Engineer: How does a helical minibinder hold a surface that mixes positive charges, exposed hydrocarbon and a proline-rich loop? That is the problem posed by this bacterial helix-turn-helix protein.

The target sequence: MADRSPSARTPPAKPARRAPNNVQRLREEQLLTKAELARKAGVSPLTVTRIEHGLECRVDTKRKIILALGLTPSDRRKVFGPSPGGRLS

The 90-residue starting binder: GMEELEEILREAEEAKTLEELSEVMAKLYILIMAGPSDVTAEEMREAYDKIRAKLLKYEEYREHAEEEDEVGEKLLRWYKELEEARKAAQ

The predicted pose of the binder on its target:
């Protein structure tokens, strides 16, 4: 048998974890477009779109989104935590 | 796989706004993260560069390009490593 190990066949760990968040729901509840949220937060619309798809972002970007949604940094888990419907993972 | 990439590229050619291009790039990121075996790392890089070139025409994107470049480059590097791991397993 070739000496290829399971680690040689194992896909590398993704550099960014795709994790659900509540940014889209909270934005839509306030009747904001992605462009409007991006402008309020001082980020690009691509940044908002990327975050709504669950890609990781820098902590300072998370703070900007939280503040733009009219929330405070203490609400971080409300915005970037699991859905209030109790869905986990 | 390759069918999704071809549709993404067609959408990029048809996109007329920063918001449309932003959705196209997000679709590409998601496709990269799905790790299809029928698209090479070179093909993913070429698609990324095309869409990024269009995004660079917008000041709202350019003002935040450093963070966005970091994200794109991380995903492309990961995809290249995935491709290499698959070749080593063949």

Analyst: It must pair up the charges and cover the nonpolar patches, here using its second and fourth helices. All structures and changes in binding are computed predictions, unconfirmed by measurement. Each mutant is compared with the template, the best design so far.

Engineer: Ala85, in the binder's helix 4, only grazes the target's Ala8, Thr10 and Pro12. What does Ala85His do?

Analyst: It is predicted to bind more tightly and becomes the template. Histidine hydrogen-bonds to the backbone of the target's Ala8 and lies along Arg9 through Pro12, probably reaching surface that alanine cannot. Elsewhere, binder Glu23 gains a hydrogen bond to target His53.

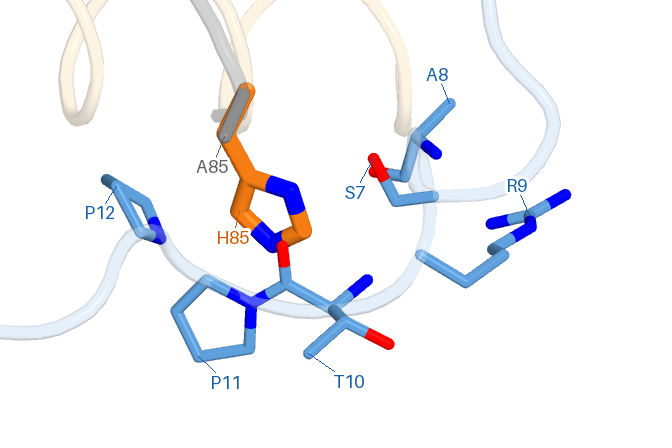
Ala85His beside target Ser7 through Pro12, with the old side chain gray, the new one orange and target residues blue. In every panel, a dashed line is a polar contact in that particular model; the description keeps to bonds found in a majority of the models.

Engineer: In helix 2, Leu18 rests against the target's Pro45. How about Leu18Phe?

Analyst: It comes out behind in the prediction. The ring meets the same proline and nothing new, so the contacts don't explain the loss.

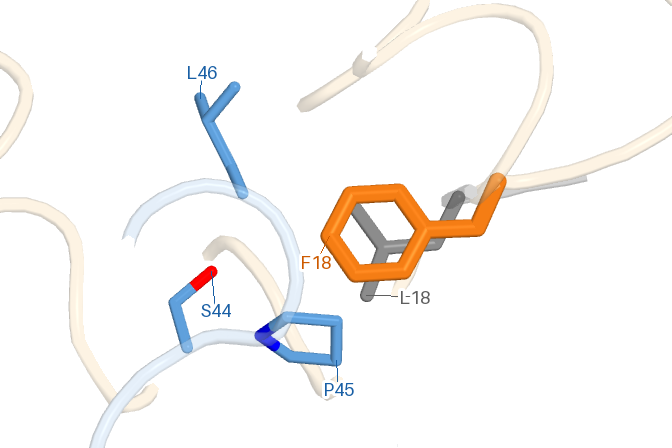
Leu18Phe with target Ser44, Pro45 and Leu46.

Engineer: Ser22 touches the target's Leu46 and hydrogen-bonds to its backbone. And Ser22Trp?

Analyst: The modelled interface deteriorates sharply. Tryptophan lies against target Ala35 and Pro45 instead, losing the hydrogen bond. Binder Leu18 also leaves Pro45, and binder Glu68 loses its bond to the target's Thr47 backbone, suggesting the bulk displaces both helices.

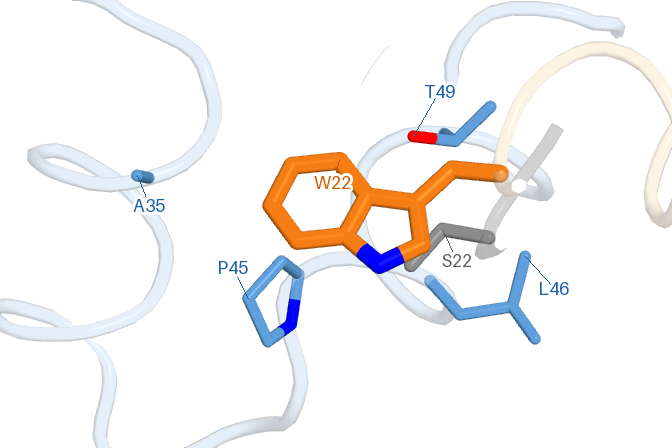
Ser22Trp with target Ala35, Pro45, Leu46 and Thr49.

Engineer: Glu23 has a salt bridge to the target's Lys34, plus that bond to His53. What happens with Glu23Arg?

Analyst: It is predicted to bind more weakly. Arginine loses both partners and merely brushes target Thr49. A positive charge is probably unwelcome beside the lysine.

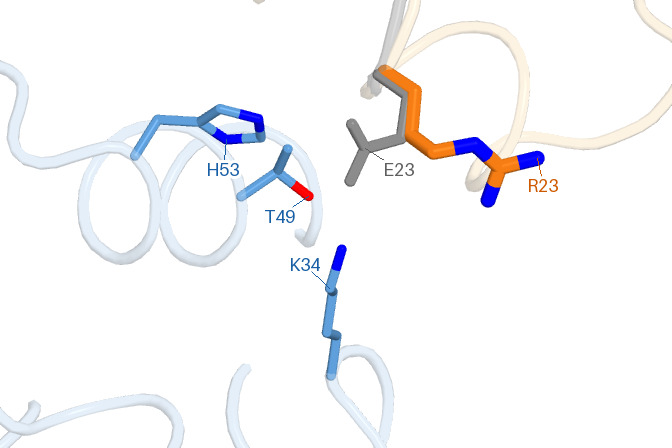
Glu23Arg with target Lys34, Thr49 and His53.

Engineer: Back in helix 4, Leu82 sits against the target's Pro12. What about Leu82Lys?

Analyst: That is predicted to destabilize the complex. Lysine hardly reaches the proline, whose nonpolar ring likely prefers a hydrocarbon neighbor.

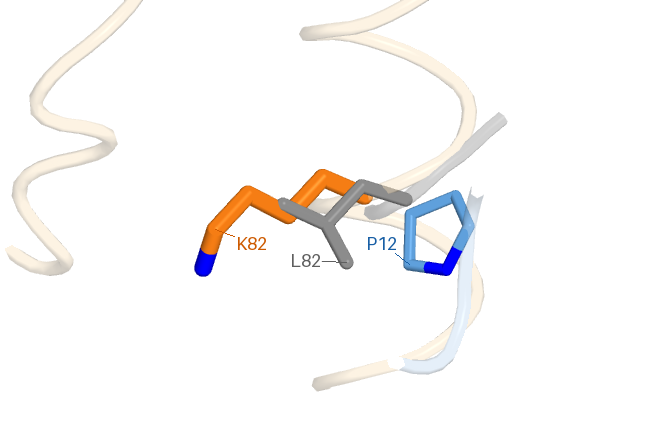
Leu82Lys with target Pro12.

Engineer: Met33, in helix 2, contacts the target's Ala16, Arg17 and Leu55, and its backbone hydrogen-bonds to Lys14. How does Met33Glu fare?

Analyst: Predicted binding is about the same, so methionine stays. Glutamate trades those contacts for a salt bridge to target Arg18 and a hydrogen bond to its backbone. The gains and losses may cancel.

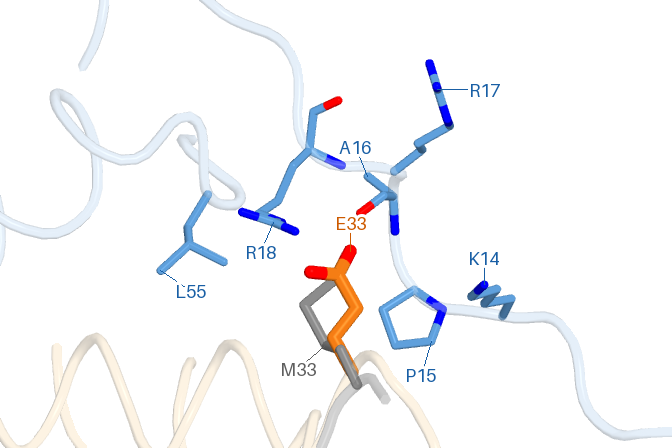
Met33Glu with target Lys14 through Arg18 and Leu55.

Engineer: His64, in helix 4, covers the target's Gly42, Val43 and Ser44, hydrogen-bonding to the glycine's backbone. And His64Glu?

Analyst: The mutant falls behind in the prediction. Glutamate keeps target Val43 and Ser44 but loses Gly42, plausibly because a carboxylate cannot donate a hydrogen bond to a backbone carbonyl.

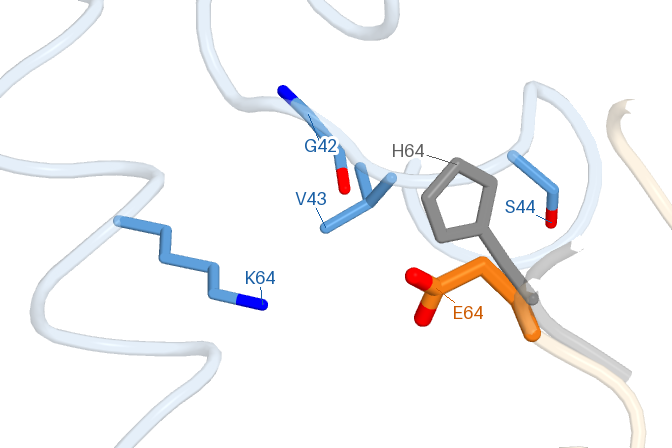
His64Glu with target Gly42, Val43, Ser44 and Lys64.

Engineer: Ile30, in helix 2, lies against the target's Arg18 and His53. What does Ile30Glu give?

Analyst: It is expected to bind more weakly. Glutamate hydrogen-bonds to target His53 but leaves Arg18, and binder Glu68 loses its bond to the target's Thr47 backbone. The new bond apparently cannot replace isoleucine's nonpolar cover.

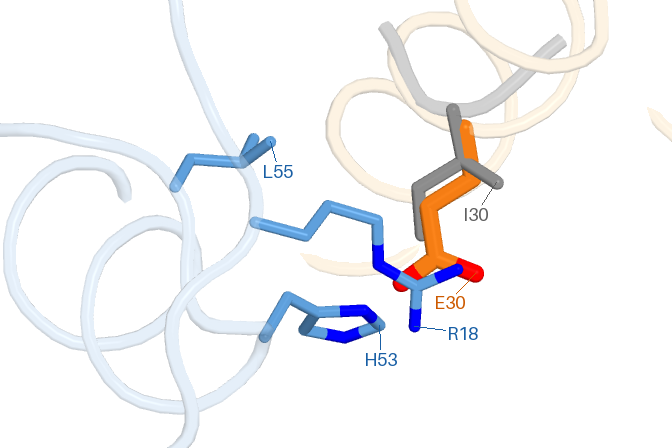
Ile30Glu with target Arg18, His53 and Leu55.

Engineer: Next door, Tyr29 leans on the target's Arg50 and Leu55. What about Tyr29Phe?

Analyst: The modelled interface improves, and this becomes the template. Phenylalanine keeps both partners, while binder Ile30 now reaches target Leu55. The hydroxyl had no hydrogen bond to the target, so removing it may spare the cost of burying a polar group.

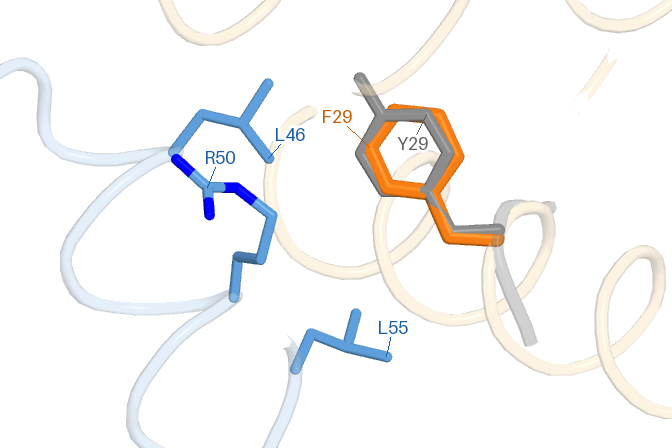
Tyr29Phe with target Leu46, Arg50 and Leu55.

Engineer: Ser22 now touches the target's Thr49 as well as Leu46, and still has its backbone hydrogen bond. How about Ser22Gln?

Analyst: It is predicted to destabilize the complex. Glutamine adds target Pro45 but drops the hydrogen bond. Binder Glu60 and Glu68 gain polar contacts, yet Leu18, Glu23 and Ile30 lose packing. As with tryptophan, a larger residue seems to shift helix 2.

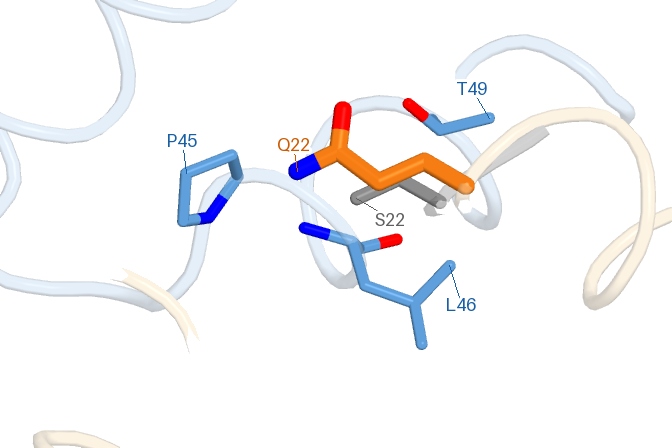
Ser22Gln with target Pro45, Leu46 and Thr49.

Engineer: Return to Leu82, against the target's Pro12. What does Leu82Phe do?

Analyst: Here the prediction is weaker binding. The ring still meets the proline and binder Glu68 gains a bond to target Ser44, but binder His64 loses target Gly42, and binder Glu67 its salt bridge to target Arg50. Perhaps the bulk repositions helix 4.

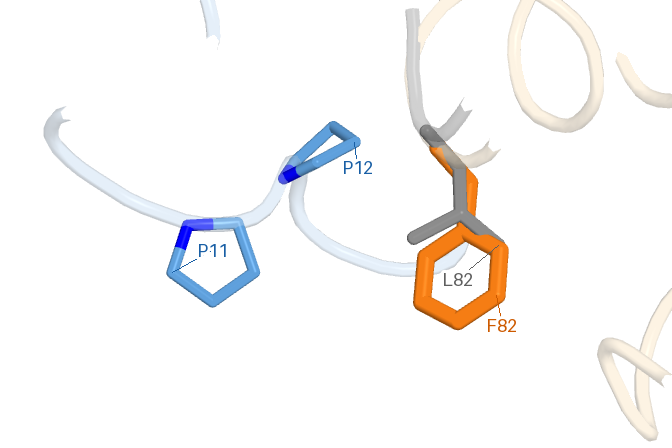
Leu82Phe with target Pro11 and Pro12.

Engineer: Glu81 also touches the target's Pro12. And Glu81Trp?

Analyst: The prediction shows little change, and glutamate stays. Tryptophan adds target Pro11, but among other shifts, binder Met33 loses target Lys14 and Arg17, possibly offsetting the gain.

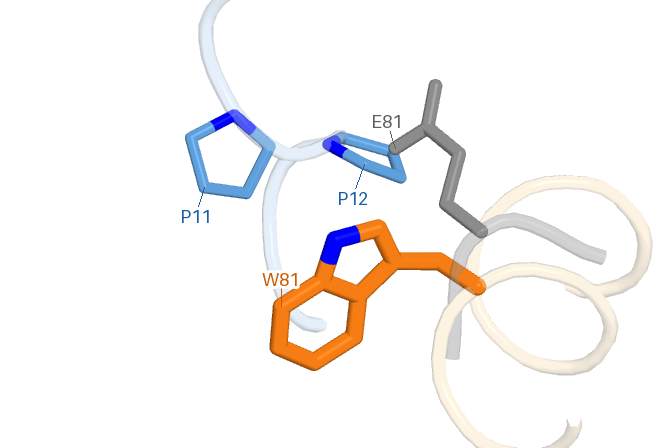
Glu81Trp with target Pro11 and Pro12.

Engineer: Phe29 contacts the target's Arg50 and Leu55. What happens with Phe29Trp?

Analyst: The modelled interface deteriorates. Tryptophan additionally reaches target Leu46, but binder Ile30 loses target Leu55. Taken with tyrosine, this suggests a compact, wholly nonpolar ring fits best.

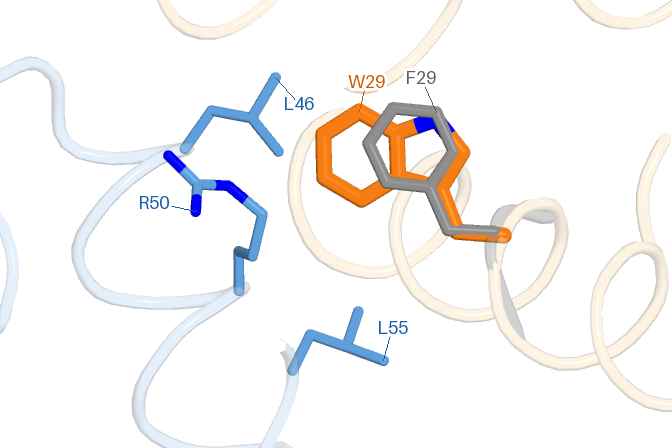
Phe29Trp with target Leu46, Arg50 and Leu55.

Engineer: Ala26, a turn earlier in helix 2, touches the target's His53. How does Ala26Val fare?

Analyst: It comes out ahead in the prediction and becomes the template. Valine contacts target Thr49, Arg50 and His53, probably filling spare room among them. Binder Glu68 gains a bond to target Ser44. The gain comes despite some losses, including binder Ser22's hydrogen bond and Ile30's contact with target Leu55, so neither seems essential.

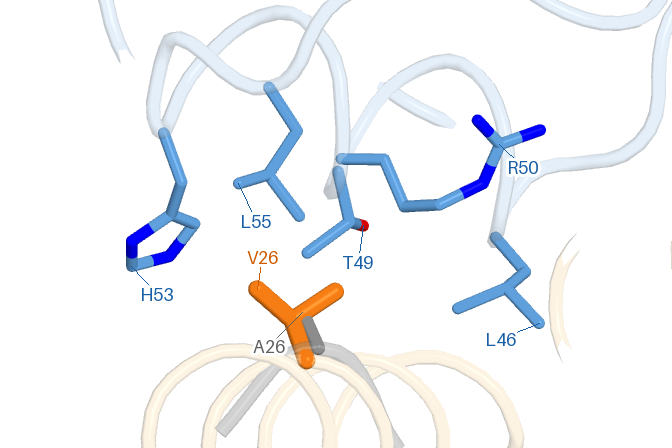
Ala26Val with target Leu46, Thr49, Arg50, His53 and Leu55.

Engineer: Ala89, near the binder's C-terminus, has no lasting contact with the target. What about Ala89Gly?

Analyst: Predicted binding hardly moves, so alanine remains. Glycine just skims target Ala8, and the position is probably too peripheral to matter.

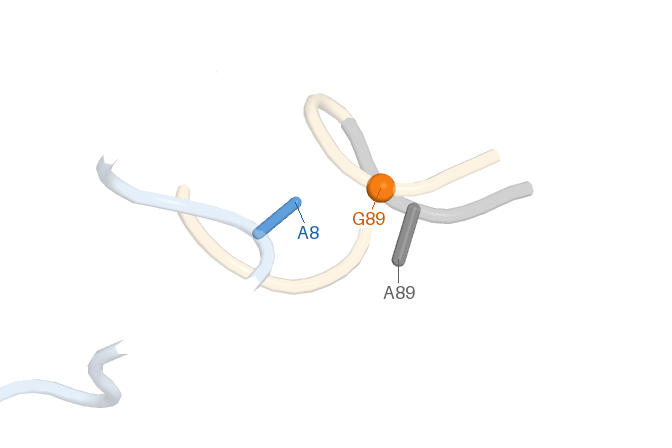
Ala89Gly with target Ala8.

Engineer: Glu68, in helix 4, hydrogen-bonds to the target's Ser44 and Thr47, touches Leu46 and forms a salt bridge with Arg50. And Glu68Ile?

Analyst: The mutant is predicted to bind more weakly. Isoleucine keeps only target Leu46. Binder Glu67 picks up the bridge to target Arg50, but that apparently cannot make up for the lost hydrogen-bond network.

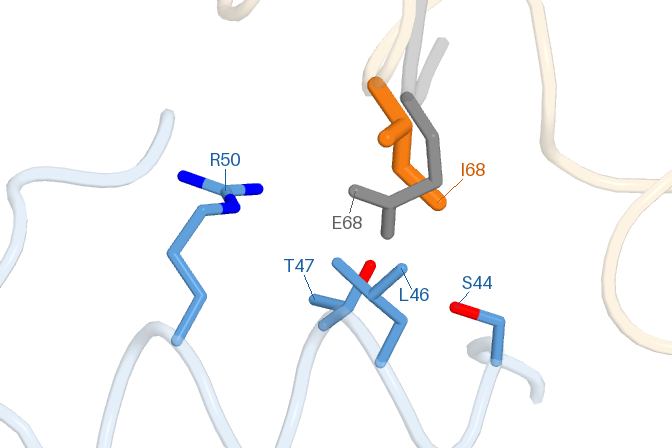
Glu68Ile with target Ser44, Leu46, Thr47 and Arg50.

Engineer: Leu82 still rests on the target's Pro12. What does Leu82Val give?

Analyst: It comes out level in the prediction, and leucine stays. Valine keeps the proline contact, so a smaller aliphatic group seems sufficient.

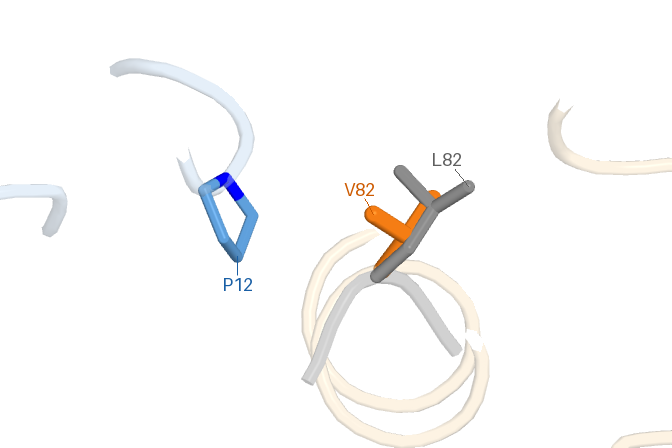
Leu82Val with target Pro12.

Engineer: And Leu18Val, where leucine meets the target's Pro45?

Analyst: The modelled interface is about as good, leaving the template unchanged. Valine retains the proline, which may be all this position needs. Binder Glu19 gains contact with target Ala35 and binder Ser22 recovers its hydrogen bond, without clear benefit.

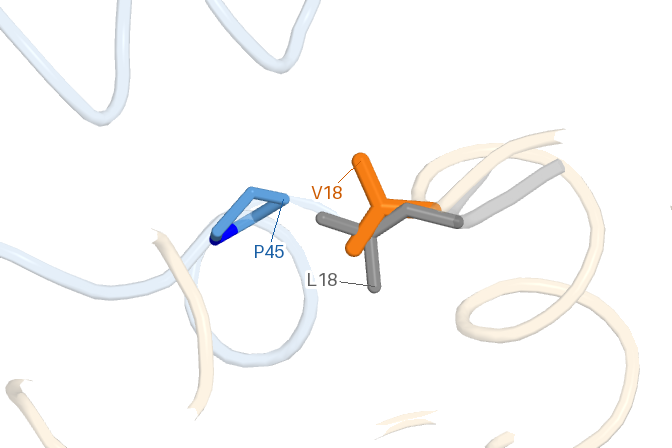
Leu18Val with target Pro45.

Engineer: What about Leu82Ile, at that contact with the target's Pro12?

Analyst: Predicted binding is essentially unchanged, so leucine is kept. Isoleucine touches the same proline, consistent with a preference for aliphatic side chains over a charge or a ring.

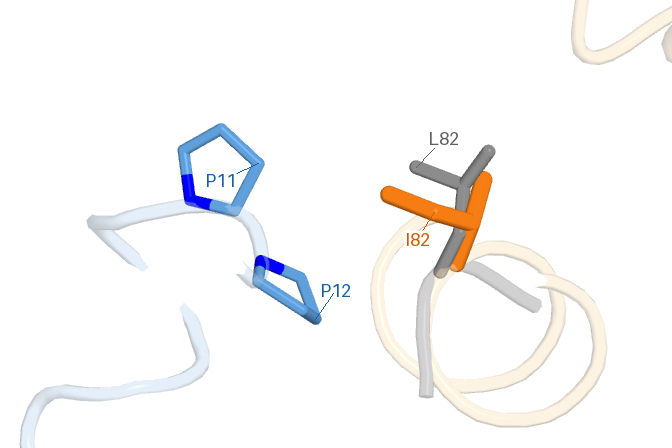
Leu82Ile with target Pro11 and Pro12.

Engineer: Which design is best overall?

Analyst: The one carrying Ala26Val/Tyr29Phe/Ala85His. It is predicted to bind far more tightly than the start, with a confidently modelled interface.

Its sequence: GMEELEEILREAEEAKTLEELSEVMVKLFILIMAGPSDVTAEEMREAYDKIRAKLLKYEEYREHAEEEDEVGEKLLRWYKELEEHRKAAQ

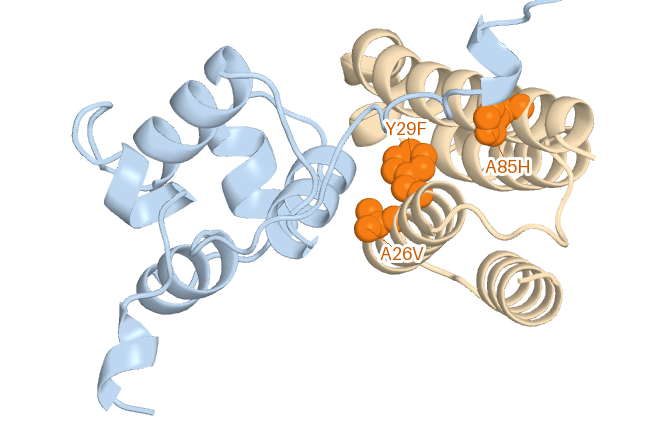
The final complex, target pale blue and binder pale orange, with orange spheres marking the side chains of Ala26Val/Tyr29Phe/Ala85His.

Engineer: So what does this target want from a binder?

Analyst: On helix 2, the predictions favor closely fitted nonpolar residues: Val26, Phe29 and Ile30, facing the target's Thr49, Arg50, His53, Leu55 and Arg18. They also favor a small residue at binder position 22, and leucine or valine at 18.

For polar contacts, they favor binder Glu23 by target Lys34 and His53, binder Glu68 by target Ser44, Thr47 and Arg50, and binder His64 over the target's Gly42 turn. Along the target's proline-rich stretch, they favor binder His85 and an aliphatic residue at 82. Binder Trp78 hydrogen-bonds to the backbone there too, though no mutant tests it. Binder positions 33, 81 and 89 tolerate the substitutions tried.

The predictions argue against large side chains at binder position 22, phenylalanine at 18 or 82, tryptophan at 29, a positive charge at 23 or 82, and a nonpolar residue at 68. Even on this basic surface, they disfavor glutamate at 30 or 64, where it finds no salt bridge and gives up existing contacts.